# Designing a minibinder against soluble cytochrome b558

A helical valine, flanked by a leucine and a tryptophan, marks the site on soluble cytochrome b558 from Ectothiorhodospira shaposhnikovii where a 70-residue minibinder lays its second and third helices. All structures and binding outcomes here are computed predictions, and none has been measured.

Target sequence: NETEATLPVFTLEQVAEHHSPDDCWMAIHGKVYDLTPYVPNHPGPAGMMLVWCGQESTEAWETKSYGEPHSSLAARLLQRYLIGTLEEIT

Starting binder: QNAERYAEELRRRFDANPGMTELEFAEMARQVLREVRRDARSLRELRALRREVGAHIYQLFQELMRRLAQ

Computed backbone of the complex, before any changes:
Amino acid sequence: NETEATLPVFTLEQVAEHHSPDDCWMAIHGKVYDLTPYVPNHPGPAGMMLVWCGQESTEAWETKSYGEPHSSLAARLLQRYLIGTLEEIT
Amino acid sequence: QNAERYAEELRRRFDANPGMTELEFAEMARQVLREVRRDARSLRELRALRREVGAHIYQLFQELMRRLAQ
Repeated sequence: NETEATLPVFTLEQVAEHHSPDDCWMAIHGKVYDLTPYVPNHPGPAGMMLVWCGQESTEAWETKSYGEPHSSLAARLLQRYLIGTLEEIT
Repeated sequence: QNAERYAEELRRRFDANPGMTELEFAEMARQVLREVRRDARSLRELRALRREVGAHIYQLFQELMRRLAQ
């Protein structure tokens, strides 16, 4: 329940180090999520989720490029995995 | 500036590896997305390119799934 202002700031390079099914981070809308617990529960094709592990994935999230079901439920689930914010300047 | 160069590169790498696994596909896609990040001149351009390139990745992934089902 911490605000994003009190969370660590990560670089894209740090996010990129977490690119496997058992260590999967994504940056979405300037926030960094550890989605590792979500990977086995993802309803879409697992292989497409793995493409976006370690990546800035705002566009994939917005366009549902990995087959994610549309809903506010997915947005609420995403909030559970928030670990930090993305460095503004890359 | 446009996504076609990256789409052609994705197609080329995909066609060059007819035994490509899901993990190898993901690694290829991530490499191309890193090139997009390196090449983009602004955050706005980066976002637009990732959107377009992401769509091409998804189209190729559907092709991968058809191969693996054989």

Mutations are always in the binder. Each variant is built on, and compared with, the best design so far, called the parent sequence.

## 1. A26->P/R30->N/E35->Q

On binder helix 2, A26 touches target L50 and V51, while E35 has no steady contact. R30 lies against target H19, V51 and Q55 and hydrogen bonds to the L50 backbone. Next to the parent sequence, this variant is predicted to bind the target better.

P26 adds target G47 to its contacts, N30 hydrogen bonds to the backbone of target V51 and C53, and Q35 stays free. Binder R34 now meets target H19. A compact ring and a short amide plausibly suit this close approach to the backbone, but no mutation can be credited alone. All three are carried forward.

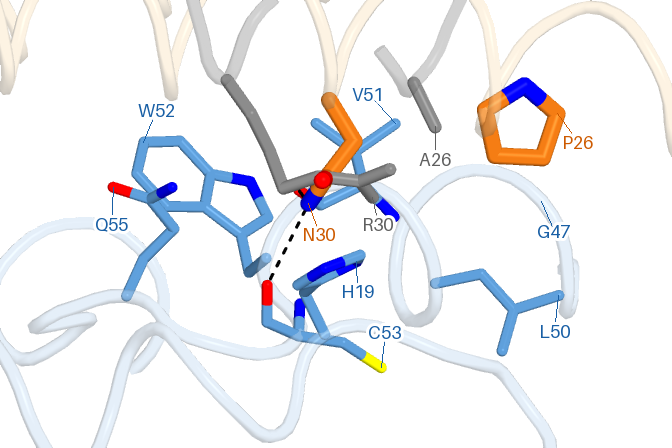
R30->N and A26->P near target G47, L50, V51 and C53, with old side chains gray, new ones orange and target residues blue. Each close-up shows one of several predicted models, with close polar atoms joined by dashes; the text counts only contacts that most of the models share.

## 2. Q31->E

Q31, on helix 2, makes no lasting contact with the target. Incorporating Q31->E is expected to boost affinity. E31 makes none either, so the contacts do not explain the gain. The mutation joins the parent sequence.

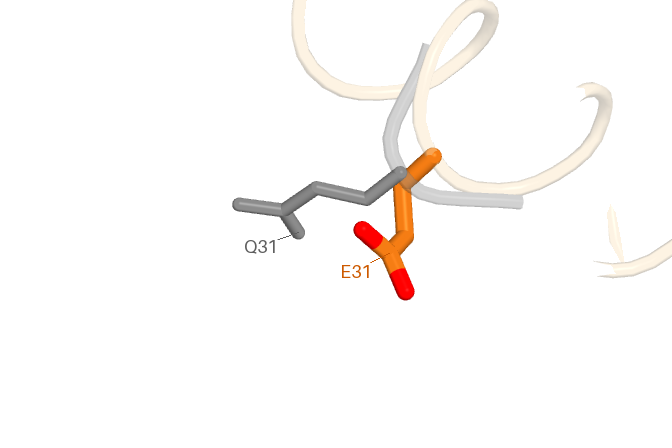
Q31->E, with no target residue near enough to draw.

## 3. N30->V/R34->H/R50->K

N30 bonds to the target backbone, and R34 touches target H19. On helix 3, R50 holds target E56 through packing, a salt bridge and a backbone hydrogen bond. The modelled complex with this variant is less tight than with the parent sequence.

V30 merely rests on target V51, H34 grazes Q55, and K50 hydrogen bonds to Q55 and the E56 backbone. Valine's side chain cannot form hydrogen bonds, which may contribute, although the effects are not separated here.

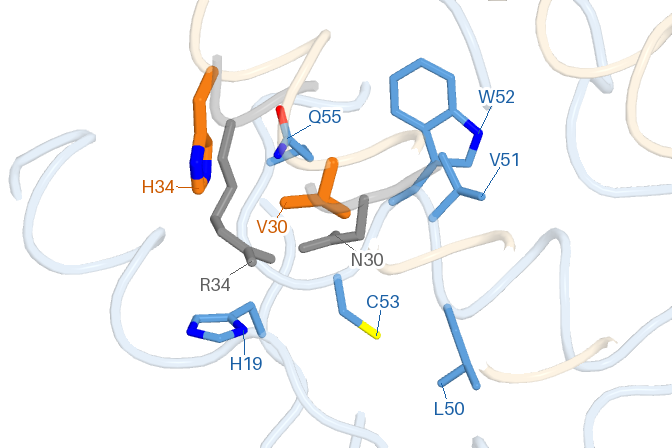
N30->V and R34->H near target H19, V51, C53 and Q55.

## 4. N30->R/I57->M/Y58->L

N30 bonds to the backbone of target V51 and C53. On helix 3, I57 covers target M48 and V51, and Y58 covers M48 and S65. The prediction for N30->R/I57->M/Y58->L: a worse binder.

R30 hydrogen bonds to target H19, M57 only brushes M48 and V51, and L58 keeps M48 but loses S65. Looser packing over this hydrophobic patch is a plausible cause, though any of the mutations could be responsible.

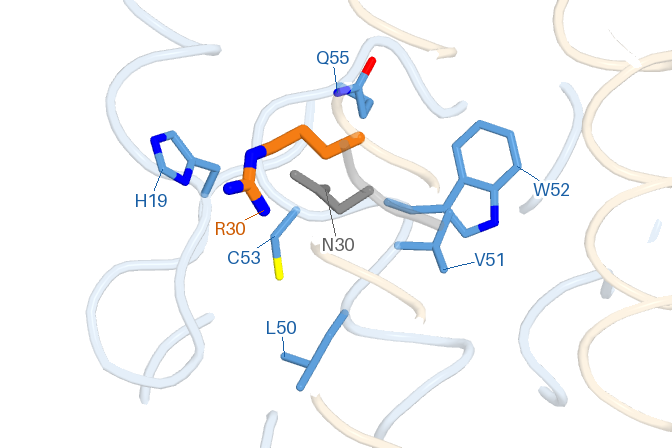
N30->R near target H19, V51 and C53.

## 5. A29->M

A29, on helix 2, sits against target V51. Next to the parent sequence, the A29->M variant is predicted to bind about equally well. M29 touches the same valine and finds no further partner, suggesting that a flexible nonpolar chain fits but adds little. The parent sequence keeps alanine.

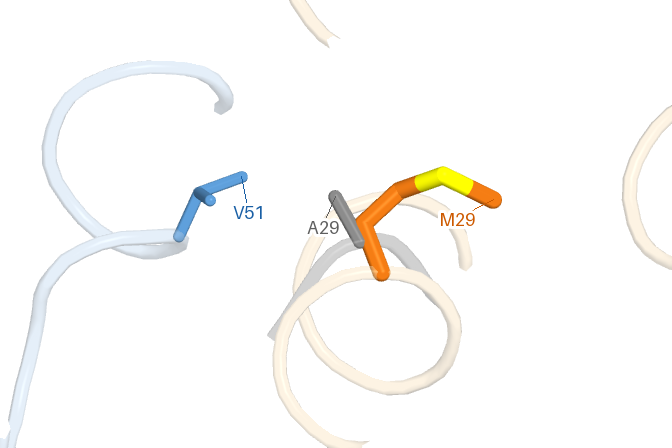
A29->M beside target V51.

## 6. N30->L

The N30 amide bonds to the backbone of target V51 and C53. Incorporating N30->L is predicted to reduce affinity sharply. The binder cannot be placed reliably, so its new contacts are unknown. Leucine is close to asparagine in size and may cover polar backbone groups without bonding to them or finding another partner.

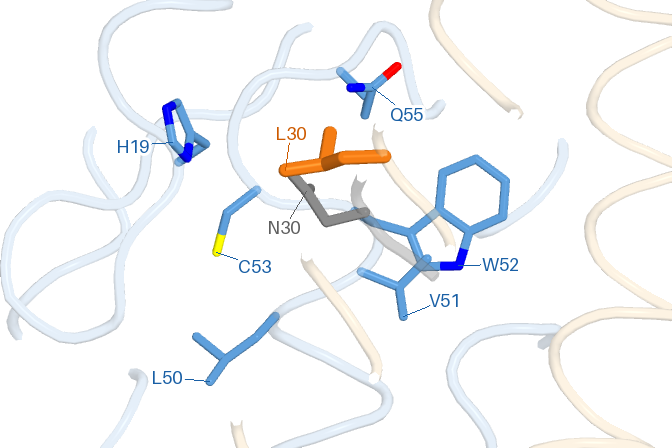
N30->L with target V51, C53 and Q55.

## 7. N30->Y

An aromatic ring replaces the same backbone-bonding asparagine. The complex with the N30->Y variant is computed to be about as tight as with the parent sequence.

Y30 leans on target H19 and hydrogen bonds to the A16 backbone, while binder E22 gains bonds to the backbone of target A46 and G47. These contacts may make up for the lost ones. N30 stays.

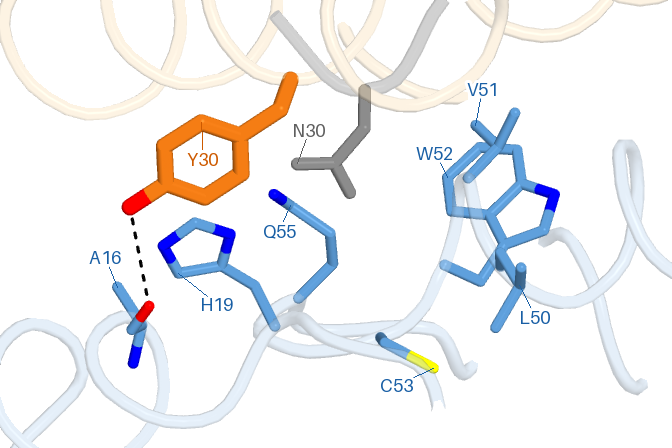
N30->Y near target A16, H19, V51 and C53.

## 8. P26->F

P26 nestles against target G47, L50 and V51. The computed result for P26->F: a worse binder.

F26 keeps those partners and adds target M48, but binder F25 loses target V51 and binder L33 loses target Q55. The large ring probably displaces neighbouring packing that a compact residue leaves intact.

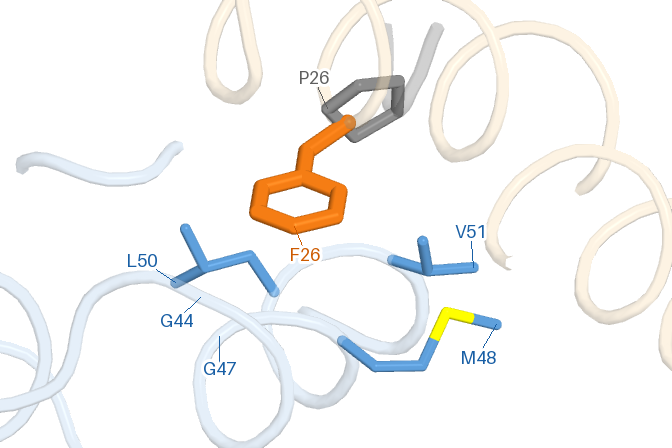
P26->F with target G47, M48, L50 and V51.

## 9. R34->H

R34, on helix 2, rests against target H19. Next to the parent sequence, the R34->H variant is predicted to bind worse.

H34 still touches target H19, adds A16 and hydrogen bonds to Q55, so the contacts do not account for the decline. Arginine's length or charge may matter at this spot.

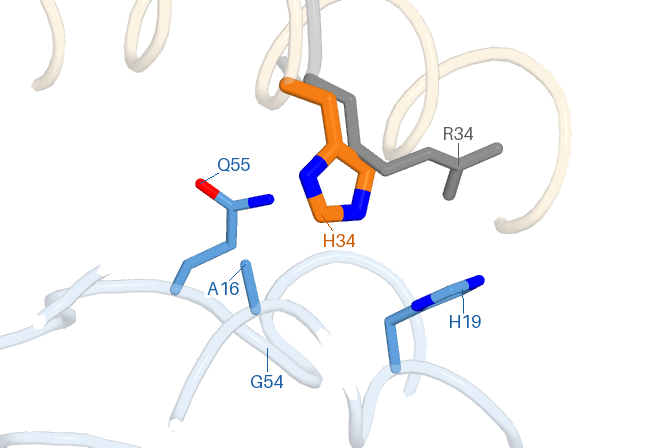
R34->H near target A16, H19 and Q55.

## 10. A29->R

The methyl group of A29 contacts target V51. Incorporating A29->R is expected to reduce affinity greatly. No trustworthy pose emerges for the complex. Since methionine is tolerated here, the likely problem is placing a charged group against the valine, more than length alone.

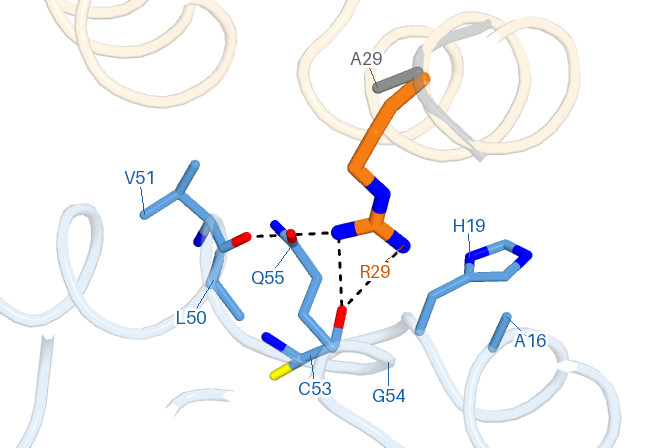
A29->R, with the old binder laid onto the new pose, near target H19, L50 and V51.

## 11. G54->M

Binder G54, on helix 3, just grazes target W52. The modelled complex with the G54->M variant is slightly less tight than with the parent sequence.

M54 lies against target V51 and W52, but binder N30 loses its backbone hydrogen bonds and binder L33 leaves target W52. Filling the space beside the glycine seems to nudge helix 2 out of position.

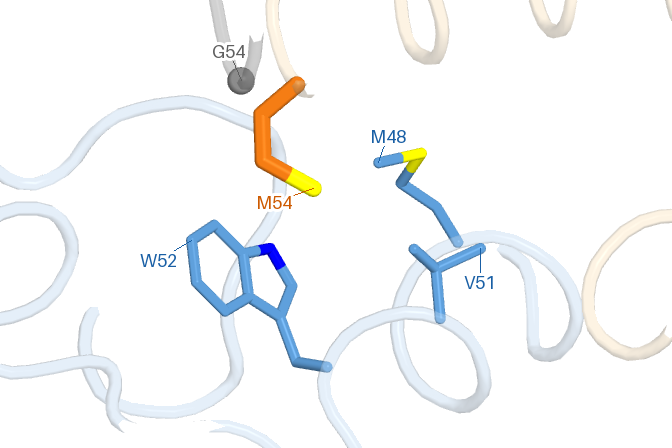
G54->M with target M48, V51 and W52.

## 12. R34->L

Leucine replaces R34, which contacts target H19. The prediction for R34->L: a worse binder.

L34 loses target H19 and only skims A16 and Q55. Histidine also falls short despite keeping that contact, so something else about arginine, perhaps its charge, appears to be preferred.

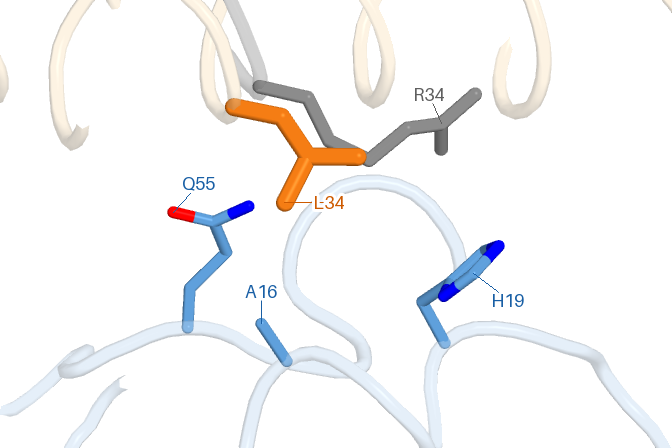
R34->L near target A16, H19 and Q55.

## 13. R50->N

R50 lies along target E56, forming a salt bridge with its side chain and a hydrogen bond to its backbone. Next to the parent sequence, the R50->N variant is predicted to bind far better.

N50 gives up the salt bridge, keeps the backbone bond and settles against target W52. Binder L43 and L46 now reach target E56, and binder R47 reaches target T58, although R34 leaves target H19. The shorter side chain probably lets this end of helix 3 sit closer, which would outweigh an exposed ion pair. The mutation is carried forward.

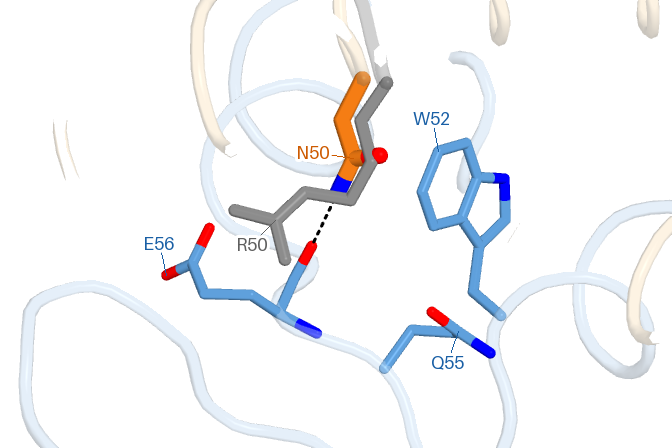
R50->N with target W52, Q55 and E56.

## 14. R51->N

R51, on helix 3, touches target E59 and forms a salt bridge with it. Incorporating R51->N is predicted to reduce affinity slightly.

N51 still touches target E59, without the charge pairing. Binder R47 also loses target T58 and E59, and binder F61 loses target P45. Shortening this arginine appears to cost a salt bridge without improving the fit.

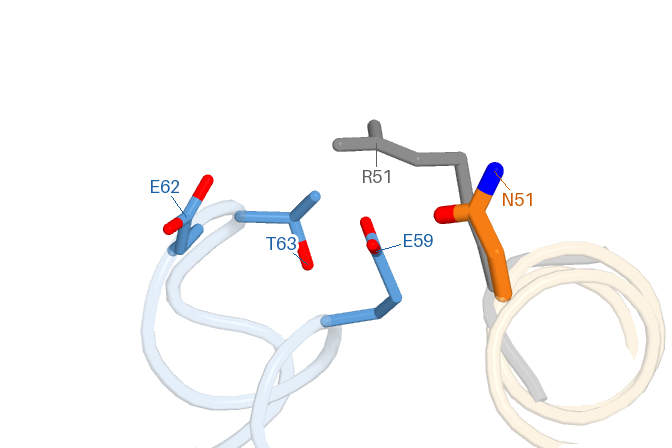
R51->N near target E59, E62 and T63.

## 15. N30->R/H56->F/F61->Y

N30 bonds to the backbone of target V51 and C53. On helix 3, H56 has no steady partner, and F61 covers target P45, G47 and M48. The complex with this variant is computed to be about as tight as with the parent sequence.

R30 touches target V51 and bonds to the backbone of H19 and L50. F56 stays off the target, while Y61 keeps the old packing and adds a bond to the target G47 backbone. The changes may each be neutral or may cancel out, and none is kept.

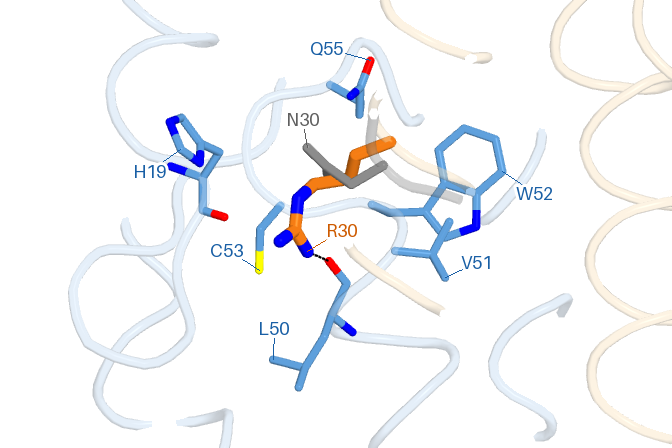
N30->R near target H19, L50 and V51.

## 16. I57->W

I57 fits against target M48 and V51. The computed result for I57->W: a far worse binder.

W57 keeps both and extends to target W52 and Y66, but binder F25 and L33 lose target V51, and binder R51 loses its packing against target E59. The bulky indole likely acts as a wedge, gaining contacts at the expense of the surrounding fit.

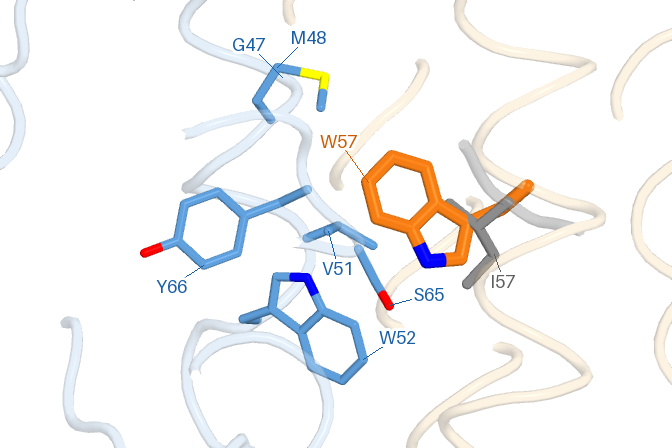
I57->W with target M48, V51, W52 and Y66.

## 17. N30->F

Phenylalanine replaces the amide that bonds to target V51 and C53. Next to the parent sequence, the N30->F variant is predicted to bind about equally well.

F30 rests on target H19, as tyrosine does, and binder E22 again engages target G47. An aromatic ring apparently can stand in for the backbone bonds even without a hydroxyl. N30 is retained.

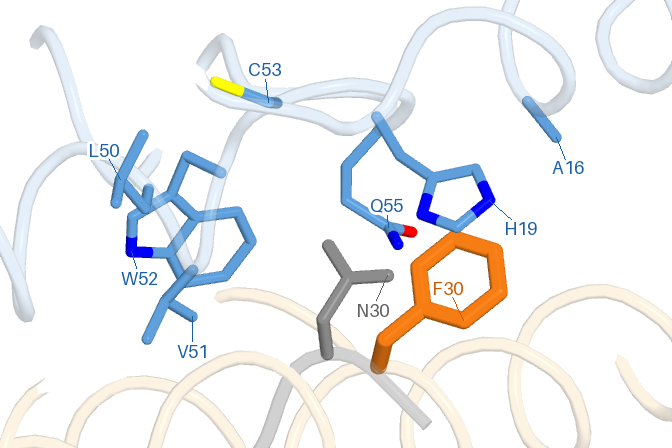
N30->F near target H19, V51 and C53.

## The final design

Variant 13 is the best overall. It carries A26->P/R30->N/Q31->E/E35->Q/R50->N and is predicted to bind far better than the starting binder, with a confidently modelled interface.

Final binder: QNAERYAEELRRRFDANPGMTELEFPEMANEVLRQVRRDARSLRELRALNREVGAHIYQLFQELMRRLAQ

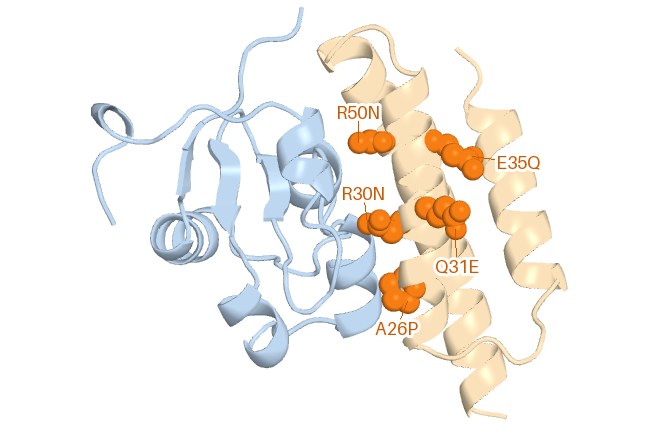
The final complex, with the target pale blue, the binder pale orange and side chains that differ from the start as orange spheres.

## What this target wants from a binder

The predictions favor a close nonpolar fit around target V51 and M48, supplied by binder F25, P26, A29, L33, I57, Y58 and F61. Binder position 26 does best compact, 29 uncharged and 57 medium-sized. Arginine at 29 and tryptophan at 57 are strongly disfavored, phenylalanine at 26 plainly so, and methionine in place of binder G54 slightly. Extra bulk often adds local contacts while disturbing others.

Beside that patch, the predictions favor short amides that bond to the target backbone: binder N50 at target E56, the largest gain from a single mutation, and binder N30 at target V51 and C53. Position 30 also accepts aromatic rings that reach target H19, but leucine should be avoided there.

At the rim, the models prefer arginine at binder position 34 and, more mildly, at 51, which joins binder R47 in pairing with target E59. Glutamate is favored over glutamine at binder position 31, for reasons the contacts do not reveal.